# Antibody Fv designs against a VapC family toxin

The target is a type II toxin-antitoxin system VapC family toxin from Actinomycetota.

Target sequence: MRSGRGTRESGMILVDTSVLVHAVGAEHPLREPGRALIEAVGAGTVAATTTVEVLQEFAHVRAQRRTRADAARLTRAYAALFDPLLRVDAEDLDIGLRLFTEHARLGCLDAVLAAASMRRQHITGIASADSAFGAVAEVTWHDLGDPDLGSILGLSV

Starting Fv, numbered sequentially along each chain: VH: QVQLQQPGAELVRPGASVKLSCKASGYAFKYYGLNWFKQRPDQGLEWIGRIYAGNGKTHYNQKFKDKAILTVDRSSSTAYMQLSSLTSEDSAVYYCTRMGLDLETFILYSYWGQGTSVTVSS VL: DVVMTQTPLSLPVSLGDQASISCRSSQTLLNSKGKNLLHWYLQKPGQSPKLLIYKASNRASGVPDRFSGSGSGTDFTLKISRVEAEDLGVYFCSQTREEPLTFGGGTKLEIK

This is the structural model for those sequences.
Amino acid sequence: MRSGRGTRESGMILVDTSVLVHAVGAEHPLREPGRALIEAVGAGTVAATTTVEVLQEFAHVRAQRRTRADAARLTRAYAALFDPLLRVDAEDLDIGLRLFTEHARLGCLDAVLAAASMRRQHITGIASADSAFGAVAEVTWHDLGDPDLGSILGLSV
Amino acid sequence: QVQLQQPGAELVRPGASVKLSCKASGYAFKYYGLNWFKQRPDQGLEWIGRIYAGNGKTHYNQKFKDKAILTVDRSSSTAYMQLSSLTSEDSAVYYCTRMGLDLETFILYSYWGQGTSVTVSS
Amino acid sequence: DVVMTQTPLSLPVSLGDQASISCRSSQTLLNSKGKNLLHWYLQKPGQSPKLLIYKASNRASGVPDRFSGSGSGTDFTLKISRVEAEDLGVYFCSQTREEPLTFGGGTKLEIK
Repeated sequence: MRSGRGTRESGMILVDTSVLVHAVGAEHPLREPGRALIEAVGAGTVAATTTVEVLQEFAHVRAQRRTRADAARLTRAYAALFDPLLRVDAEDLDIGLRLFTEHARLGCLDAVLAAASMRRQHITGIASADSAFGAVAEVTWHDLGDPDLGSILGLSV
Repeated sequence: QVQLQQPGAELVRPGASVKLSCKASGYAFKYYGLNWFKQRPDQGLEWIGRIYAGNGKTHYNQKFKDKAILTVDRSSSTAYMQLSSLTSEDSAVYYCTRMGLDLETFILYSYWGQGTSVTVSS
Repeated sequence: DVVMTQTPLSLPVSLGDQASISCRSSQTLLNSKGKNLLHWYLQKPGQSPKLLIYKASNRASGVPDRFSGSGSGTDFTLKISRVEAEDLGVYFCSQTREEPLTFGGGTKLEIK
């Protein structure tokens, strides 16, 4: 029994496709922030997960830039890293489609991811390079380009 | 190649302060945290705290909050730990560390400085 | 603070023996994702600790497969299937489930 009042595993963030692509991608200002976030997830210092749908999008993007074998290998590695994945359901889709119609800059996959975040109290935000998430009032967007991101996410665990 | 360079030894007098350095190279310093540990002979490792190089934000073990001050100098990629009001209990080896992830294999490894041996008089 | 208790404190062996080291924590090291945030280190004389096993059962980069970790929750074991001279030193378990990060007291693996 912990001697204090520890209930420290209450929050988790979602990671979107942009983070996954930048972390393993070519030279880019967002590569090192992406790598740092993925490293923190692997070490367990940031509680994070993602969805099958995000991983499918990653695999599609990576296969267009590299080979299908490379994309599949990295996608399996990410799936293992983020295990257990967040399951998206029809209610997530319904709410996501409403967000999609309301926010012109928000793609449909991102809108459904935002909905999945909103519907779950244990999900505290979304890490992404896409500023479109910043327009959704009910979502806490952790900007991958924020110079303070690493300290912010390290504290949110 | 990630490296964390620490001076090998410091001899100091009781009541004094010492500022230990940890110079980082081979990675983008400002995106990562560094941890500090204390190890005395015949005792295990104790976590002192962590500092995020990007903005200098710290987390301290309560035991060390009045003993240690962690800082960074981003321009030189160097982390510092100042230990104050030194006593014989502060004689120890002090390490700076960070974890690494191989993005080809997604396997973790650790980077440790070589340690600084602090001796508080005799 | 999470208390980490290692047994034995000293483990004399002959080269080629199997070795087994226990680590117990005062509270669960499982996080909300069902991962055990328990790690094993080896410190050889005059050297910094080196990570051997992370999250209970994953070997770190460059660690031989004669090292294996097992256990869950509060009870963990490190096993060495055939001890070699390079394996001698002090083994520590550590936890990163809660701050402050804490370590076991160490197990010295030494020749009989």

Every binding outcome here is a prediction drawn from computed structures, and nothing is measured.

## 1. Light K33P

Light K33P, in CDR-L1, is predicted to improve binding. The lysine lies against target M12 and P84 and hydrogen-bonds to the backbone of A48, whereas proline rests on M12 and A47. Nearby, light K35 trades its salt bridge with target D83 for a backbone hydrogen bond, and light R97 loses its salt bridge with target E9. A compact, rigid residue may suit this nonpolar patch. This design becomes the template.

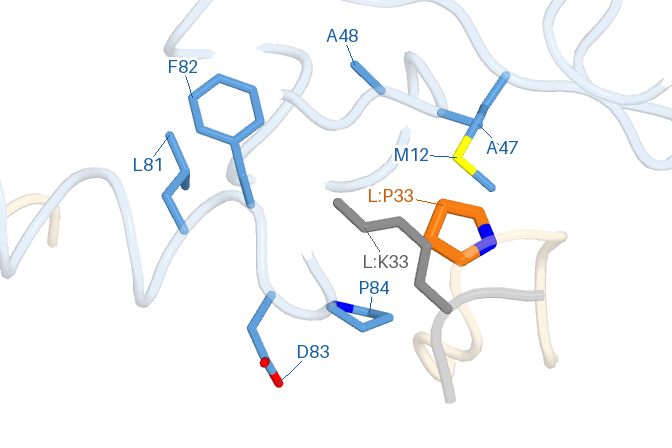
Light K33P near target M12, A47 and P84, with the old side chain gray, the new one orange and target residues blue. The close-ups each come from a single predicted structure, whose polar contacts are dashed; the text goes by what most predictions agree on, which may be fewer bonds.

## 2. Heavy K57I

The CDR-H2 swap heavy K57I is predicted to be neutral. Both side chains lean on target S151, so the charge seems to matter little. The template keeps K57.

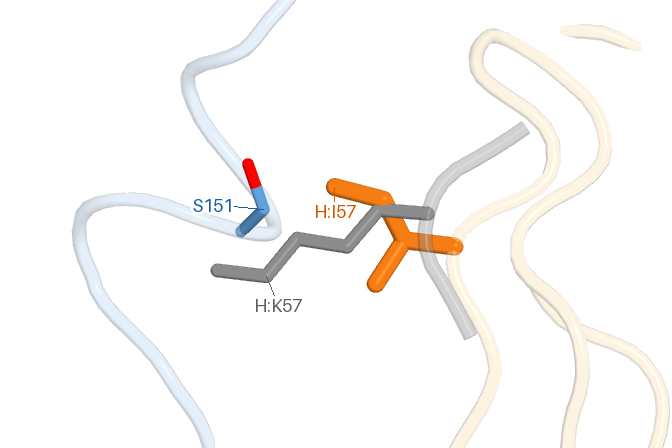
Heavy K57I beside target S151.

## 3. Heavy Y52A/light Y54H

Together, heavy Y52A/light Y54H are predicted to impair binding. In CDR-H2, alanine gives up the ring's packing on target G150 and S151, and heavy N55 loses its hydrogen bond to target D148. Light Y54, in the framework, only grazes target G42, and histidine makes no lasting contact. Either swap could be responsible, and both are dropped.

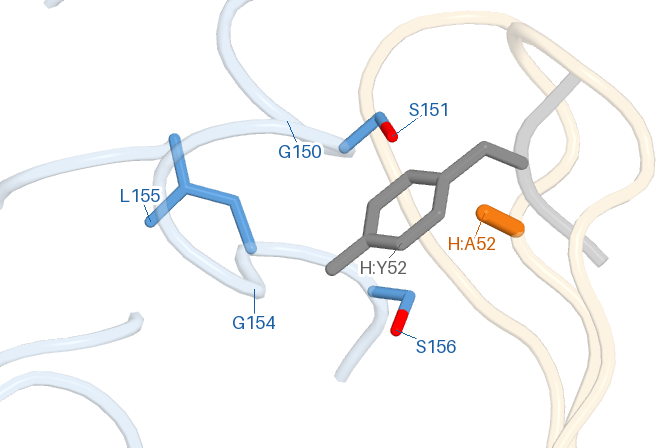
Heavy Y52A near target G150, S151 and L155.

## 4. Heavy L108P

Heavy L108P, in CDR-H3, is predicted to be severely damaging. Leucine covers target G42 and A43, while proline holds no steady contact. The Fv shifts on the target, and heavy N55 and K57 lose their hold on target S151. Proline probably distorts the loop as well as removing a nonpolar contact. L108 stays.

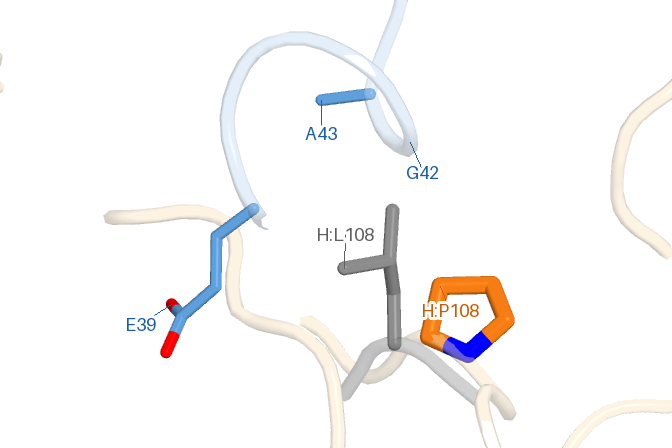
Heavy L108P near target E39, G42 and A43.

## 5. Heavy N55D/M99W

The pair heavy N55D/M99W is predicted to boost binding. In CDR-H3, tryptophan meets the same target A43 and V157 as methionine, perhaps covering them more fully. In CDR-H2, aspartate keeps the hydrogen bond to target S151 but replaces the one to D148 with a close approach of like charges. That looks unfavorable, yet neither swap is tested alone, so the credit cannot be divided. Both enter the template.

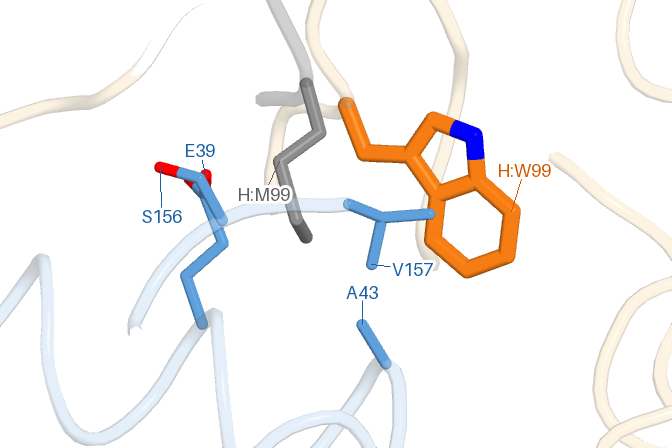
Heavy M99W near target A43 and V157.

## 6. Heavy Y32L

With heavy Y32L, in CDR-H1, binding is predicted to diminish. Tyrosine hydrogen-bonds to target E32 and lies along A36 and E39. Leucine keeps A36 and reaches L155, and heavy G33 gains a backbone hydrogen bond to that same target leucine. These gains apparently fail to replace a ring and hydroxyl suited to the acidic helix face. Y32 is retained.

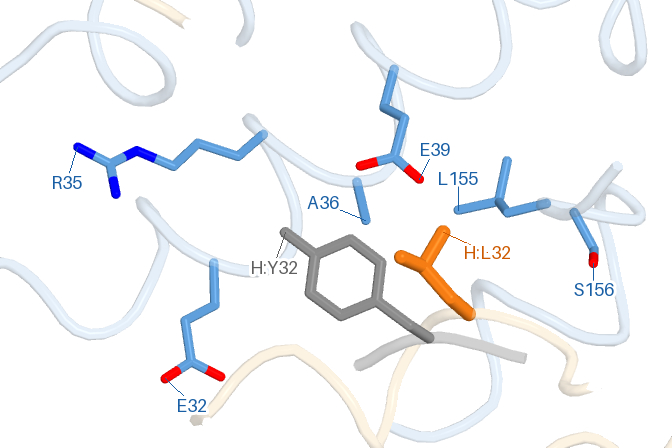
Heavy Y32L near target E32, A36, E39 and L155.

## 7. Heavy Y52V/L103N

Heavy Y52V/L103N is predicted to be tolerated. In the current template, heavy Y52 spreads over target G150, S151, G154 and L155 and hydrogen-bonds to the backbone there, while valine merely brushes G150 and S151. In CDR-H3, asparagine sits against target R35 as leucine does. A new hydrogen bond from heavy R50 to target S156 may offset the lost ring, which appears dispensable in this combination. The template is unchanged.

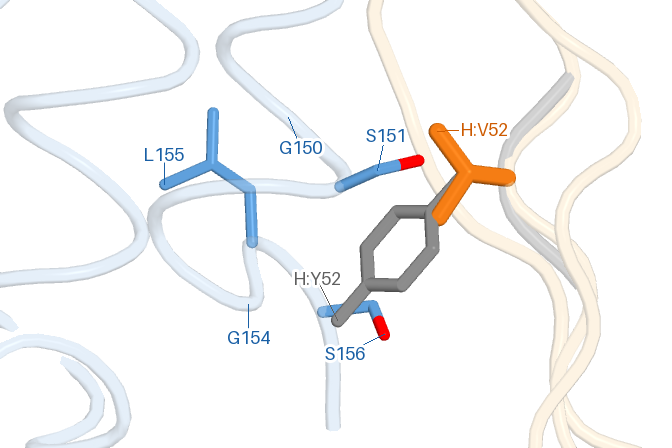
Heavy Y52V near target G150, S151, G154 and L155.

## 8. Heavy H59W

A neutral effect is predicted for heavy H59W, in CDR-H2. Histidine has no persistent partner, and tryptophan reaches target S151 and G154. These small residues may offer a large ring too little nonpolar surface to matter. H59 remains.

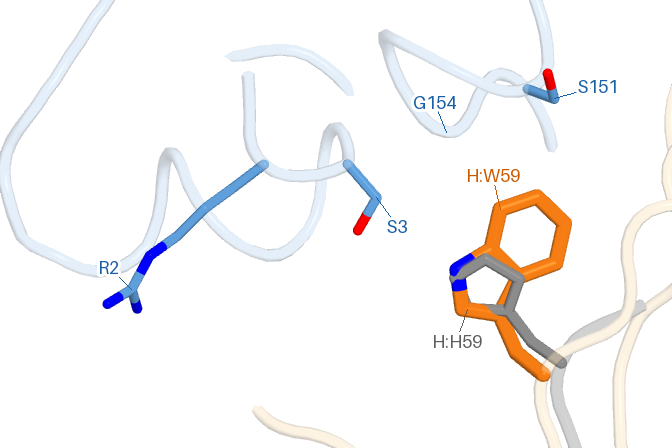
Heavy H59W near target S151 and G154.

## 9. Heavy W99Y

Heavy W99Y is predicted to be deleterious. Tyrosine still touches target A43 and V157, but heavy L101 loses its backbone hydrogen bond to target E39. The larger indole may fill this space and support CDR-H3 better. This favors tryptophan over tyrosine without separating the two swaps of design 5. The template keeps W99.

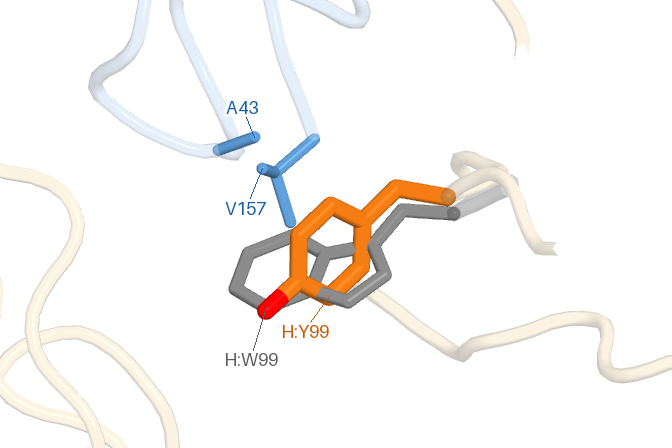
Heavy W99Y beside target A43 and V157.

## 10. Light S32F

Light S32F, in CDR-L1, is predicted to leave binding about the same. Serine only skims the target around S10 to M12, while phenylalanine settles against S10, G11, M12 and H122. The contacts do not explain why this brings no gain. The swap is not adopted.

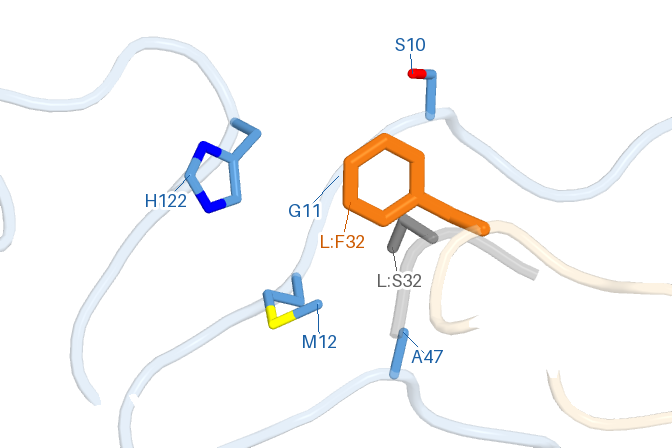
Light S32F near target S10, G11, M12 and H122.

## 11. Heavy F106A

The CDR-H3 swap heavy F106A is predicted to impair binding. Phenylalanine occupies a hydrophobic patch formed by target I38, L74, A77, Y78 and L81, where alanine reaches only A77 and L81. Heavy L101 and L103 pick up some of this surface, but heavy E104 loses its backbone hydrogen bond to target R73. The patch appears to need a bulky nonpolar group, and F106 stays.

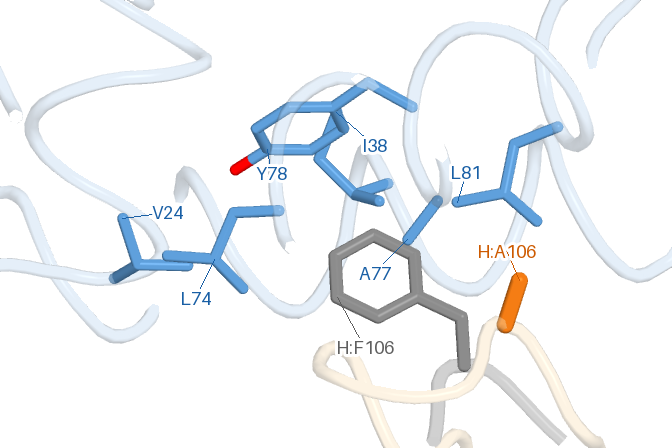
Heavy F106A among target I38, L74, A77, Y78 and L81.

## 12. Light Y54K

For the framework swap light Y54K, binding is predicted to diminish sharply. Tyrosine hardly meets target G42, whereas lysine contacts A43 and hydrogen-bonds to its backbone. Elsewhere, heavy N35 loses its hydrogen bond to the backbone of target V157, and heavy Y52 leaves target S151. The tyrosine may help position the binding loops, which would also fit the loss in design 3. It is kept.

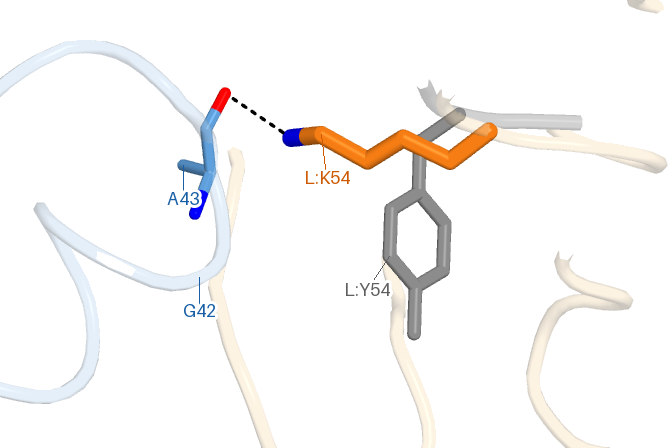
Light Y54K beside target G42 and A43.

## 13. Light E98Y

Light E98Y, in CDR-L3, is predicted to be beneficial. Glutamate has no stable target contact, while tyrosine lies on G6 and T7 in the target's N-terminal loop. Light R97 also reaches target T7, and light S32 forms hydrogen bonds with target E9. An uncharged side chain with a broad surface may help this loop settle against the light chain. This design is the new template.

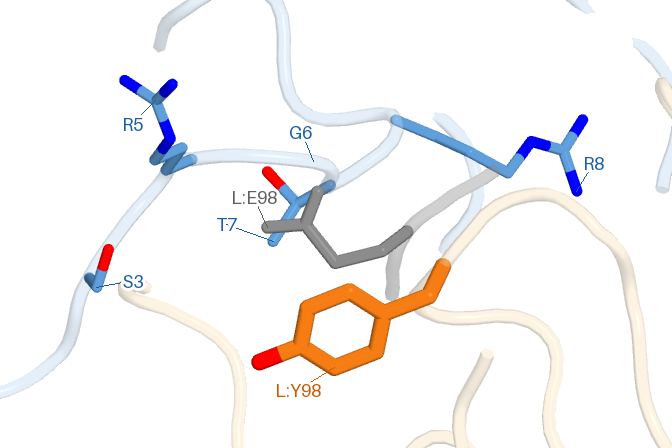
Light E98Y near target R5, G6, T7 and R8.

## 14. Heavy G33L

Heavy G33L, in CDR-H1, is predicted to be damaging. Glycine's backbone hydrogen-bonds to target S156, and leucine exchanges this for packing on L153. The binding orientation changes, and heavy N35 loses its hydrogen bond to target V157. The added bulk probably crowds the target's C-terminal tail. The template retains G33.

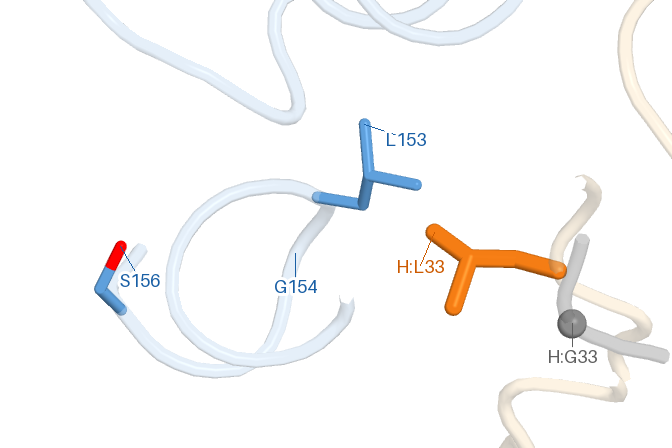
Heavy G33L near target L153, G154 and S156.

## 15. Light Y98M

Light Y98M is predicted to be tolerated. Methionine covers target G6 and T7 as tyrosine does, suggesting that packing matters here more than the ring or hydroxyl. With no clear gain, Y98 stays.

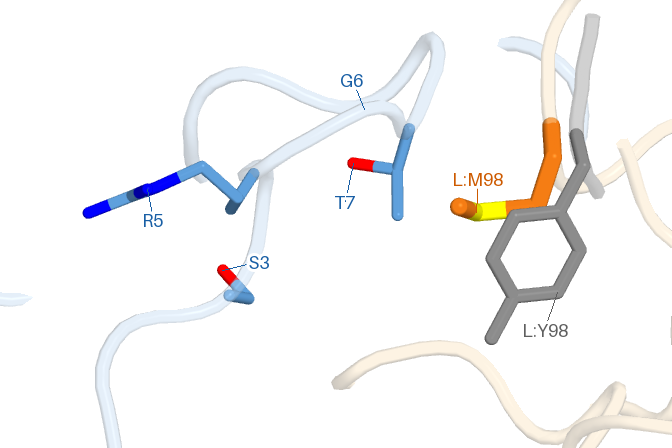
Light Y98M beside target G6 and T7.

## 16. Heavy Y31K

Heavy Y31K, in CDR-H1, is predicted to impair binding greatly. Tyrosine lies across target E32 and P33, while lysine keeps only P33 and forms no salt bridge with E32. Light R97 also loses contact with target T7. A flat ring seems to suit the start of this helix, though the contacts only partly explain so large a loss. The swap is dropped.

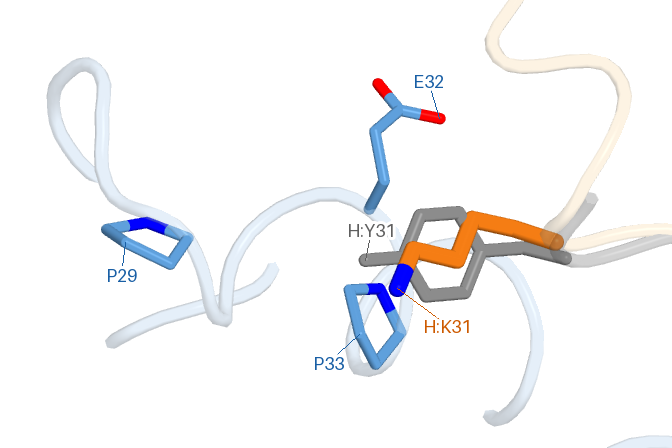
Heavy Y31K near target P29, E32 and P33.

## The resulting design and what the target favors

Design 13 is the best overall. It carries heavy N55D/M99W and light K33P/E98Y, and with a confidently modeled interface it is predicted to bind far better than the starting Fv.

Final sequence: VH: QVQLQQPGAELVRPGASVKLSCKASGYAFKYYGLNWFKQRPDQGLEWIGRIYAGDGKTHYNQKFKDKAILTVDRSSSTAYMQLSSLTSEDSAVYYCTRWGLDLETFILYSYWGQGTSVTVSS VL: DVVMTQTPLSLPVSLGDQASISCRSSQTLLNSPGKNLLHWYLQKPGQSPKLLIYKASNRASGVPDRFSGSGSGTDFTLKISRVEAEDLGVYFCSQTRYEPLTFGGGTKLEIK

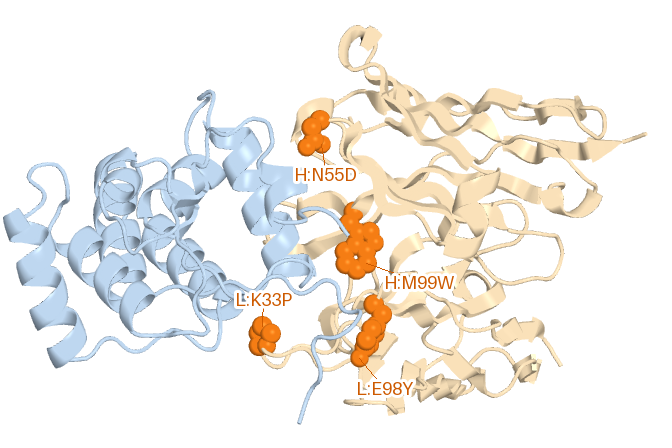
The whole final complex, with the target pale blue, the binder pale orange and side chains that differ from the start as orange spheres.

The predictions favor aromatic and nonpolar side chains on the target's helices. Heavy Y31 and Y32 cover target E32, P33 and A36, with a hydrogen bond from Y32 to E32. Heavy F106 fills the patch around target L74, A77 and Y78, heavy L108 covers G42 and A43, and heavy W99 spans A43 and V157. The salt bridge from heavy R98 to target E39 is present in both starting and final models, but is untested.

On the target's loops, the predictions favor proline at light 33 against M12 and A47, tyrosine or methionine at light 98 against G6 and T7, and glycine at heavy 33 to leave room for the tail.

They disfavor shrinking heavy F106 or W99, losing the tyrosines at heavy 31, heavy 32 and light 54, adding bulk at heavy 33, and placing proline at heavy 108. Extra contact alone is not enough, since large rings at heavy 59 and light 32 bring no predicted gain.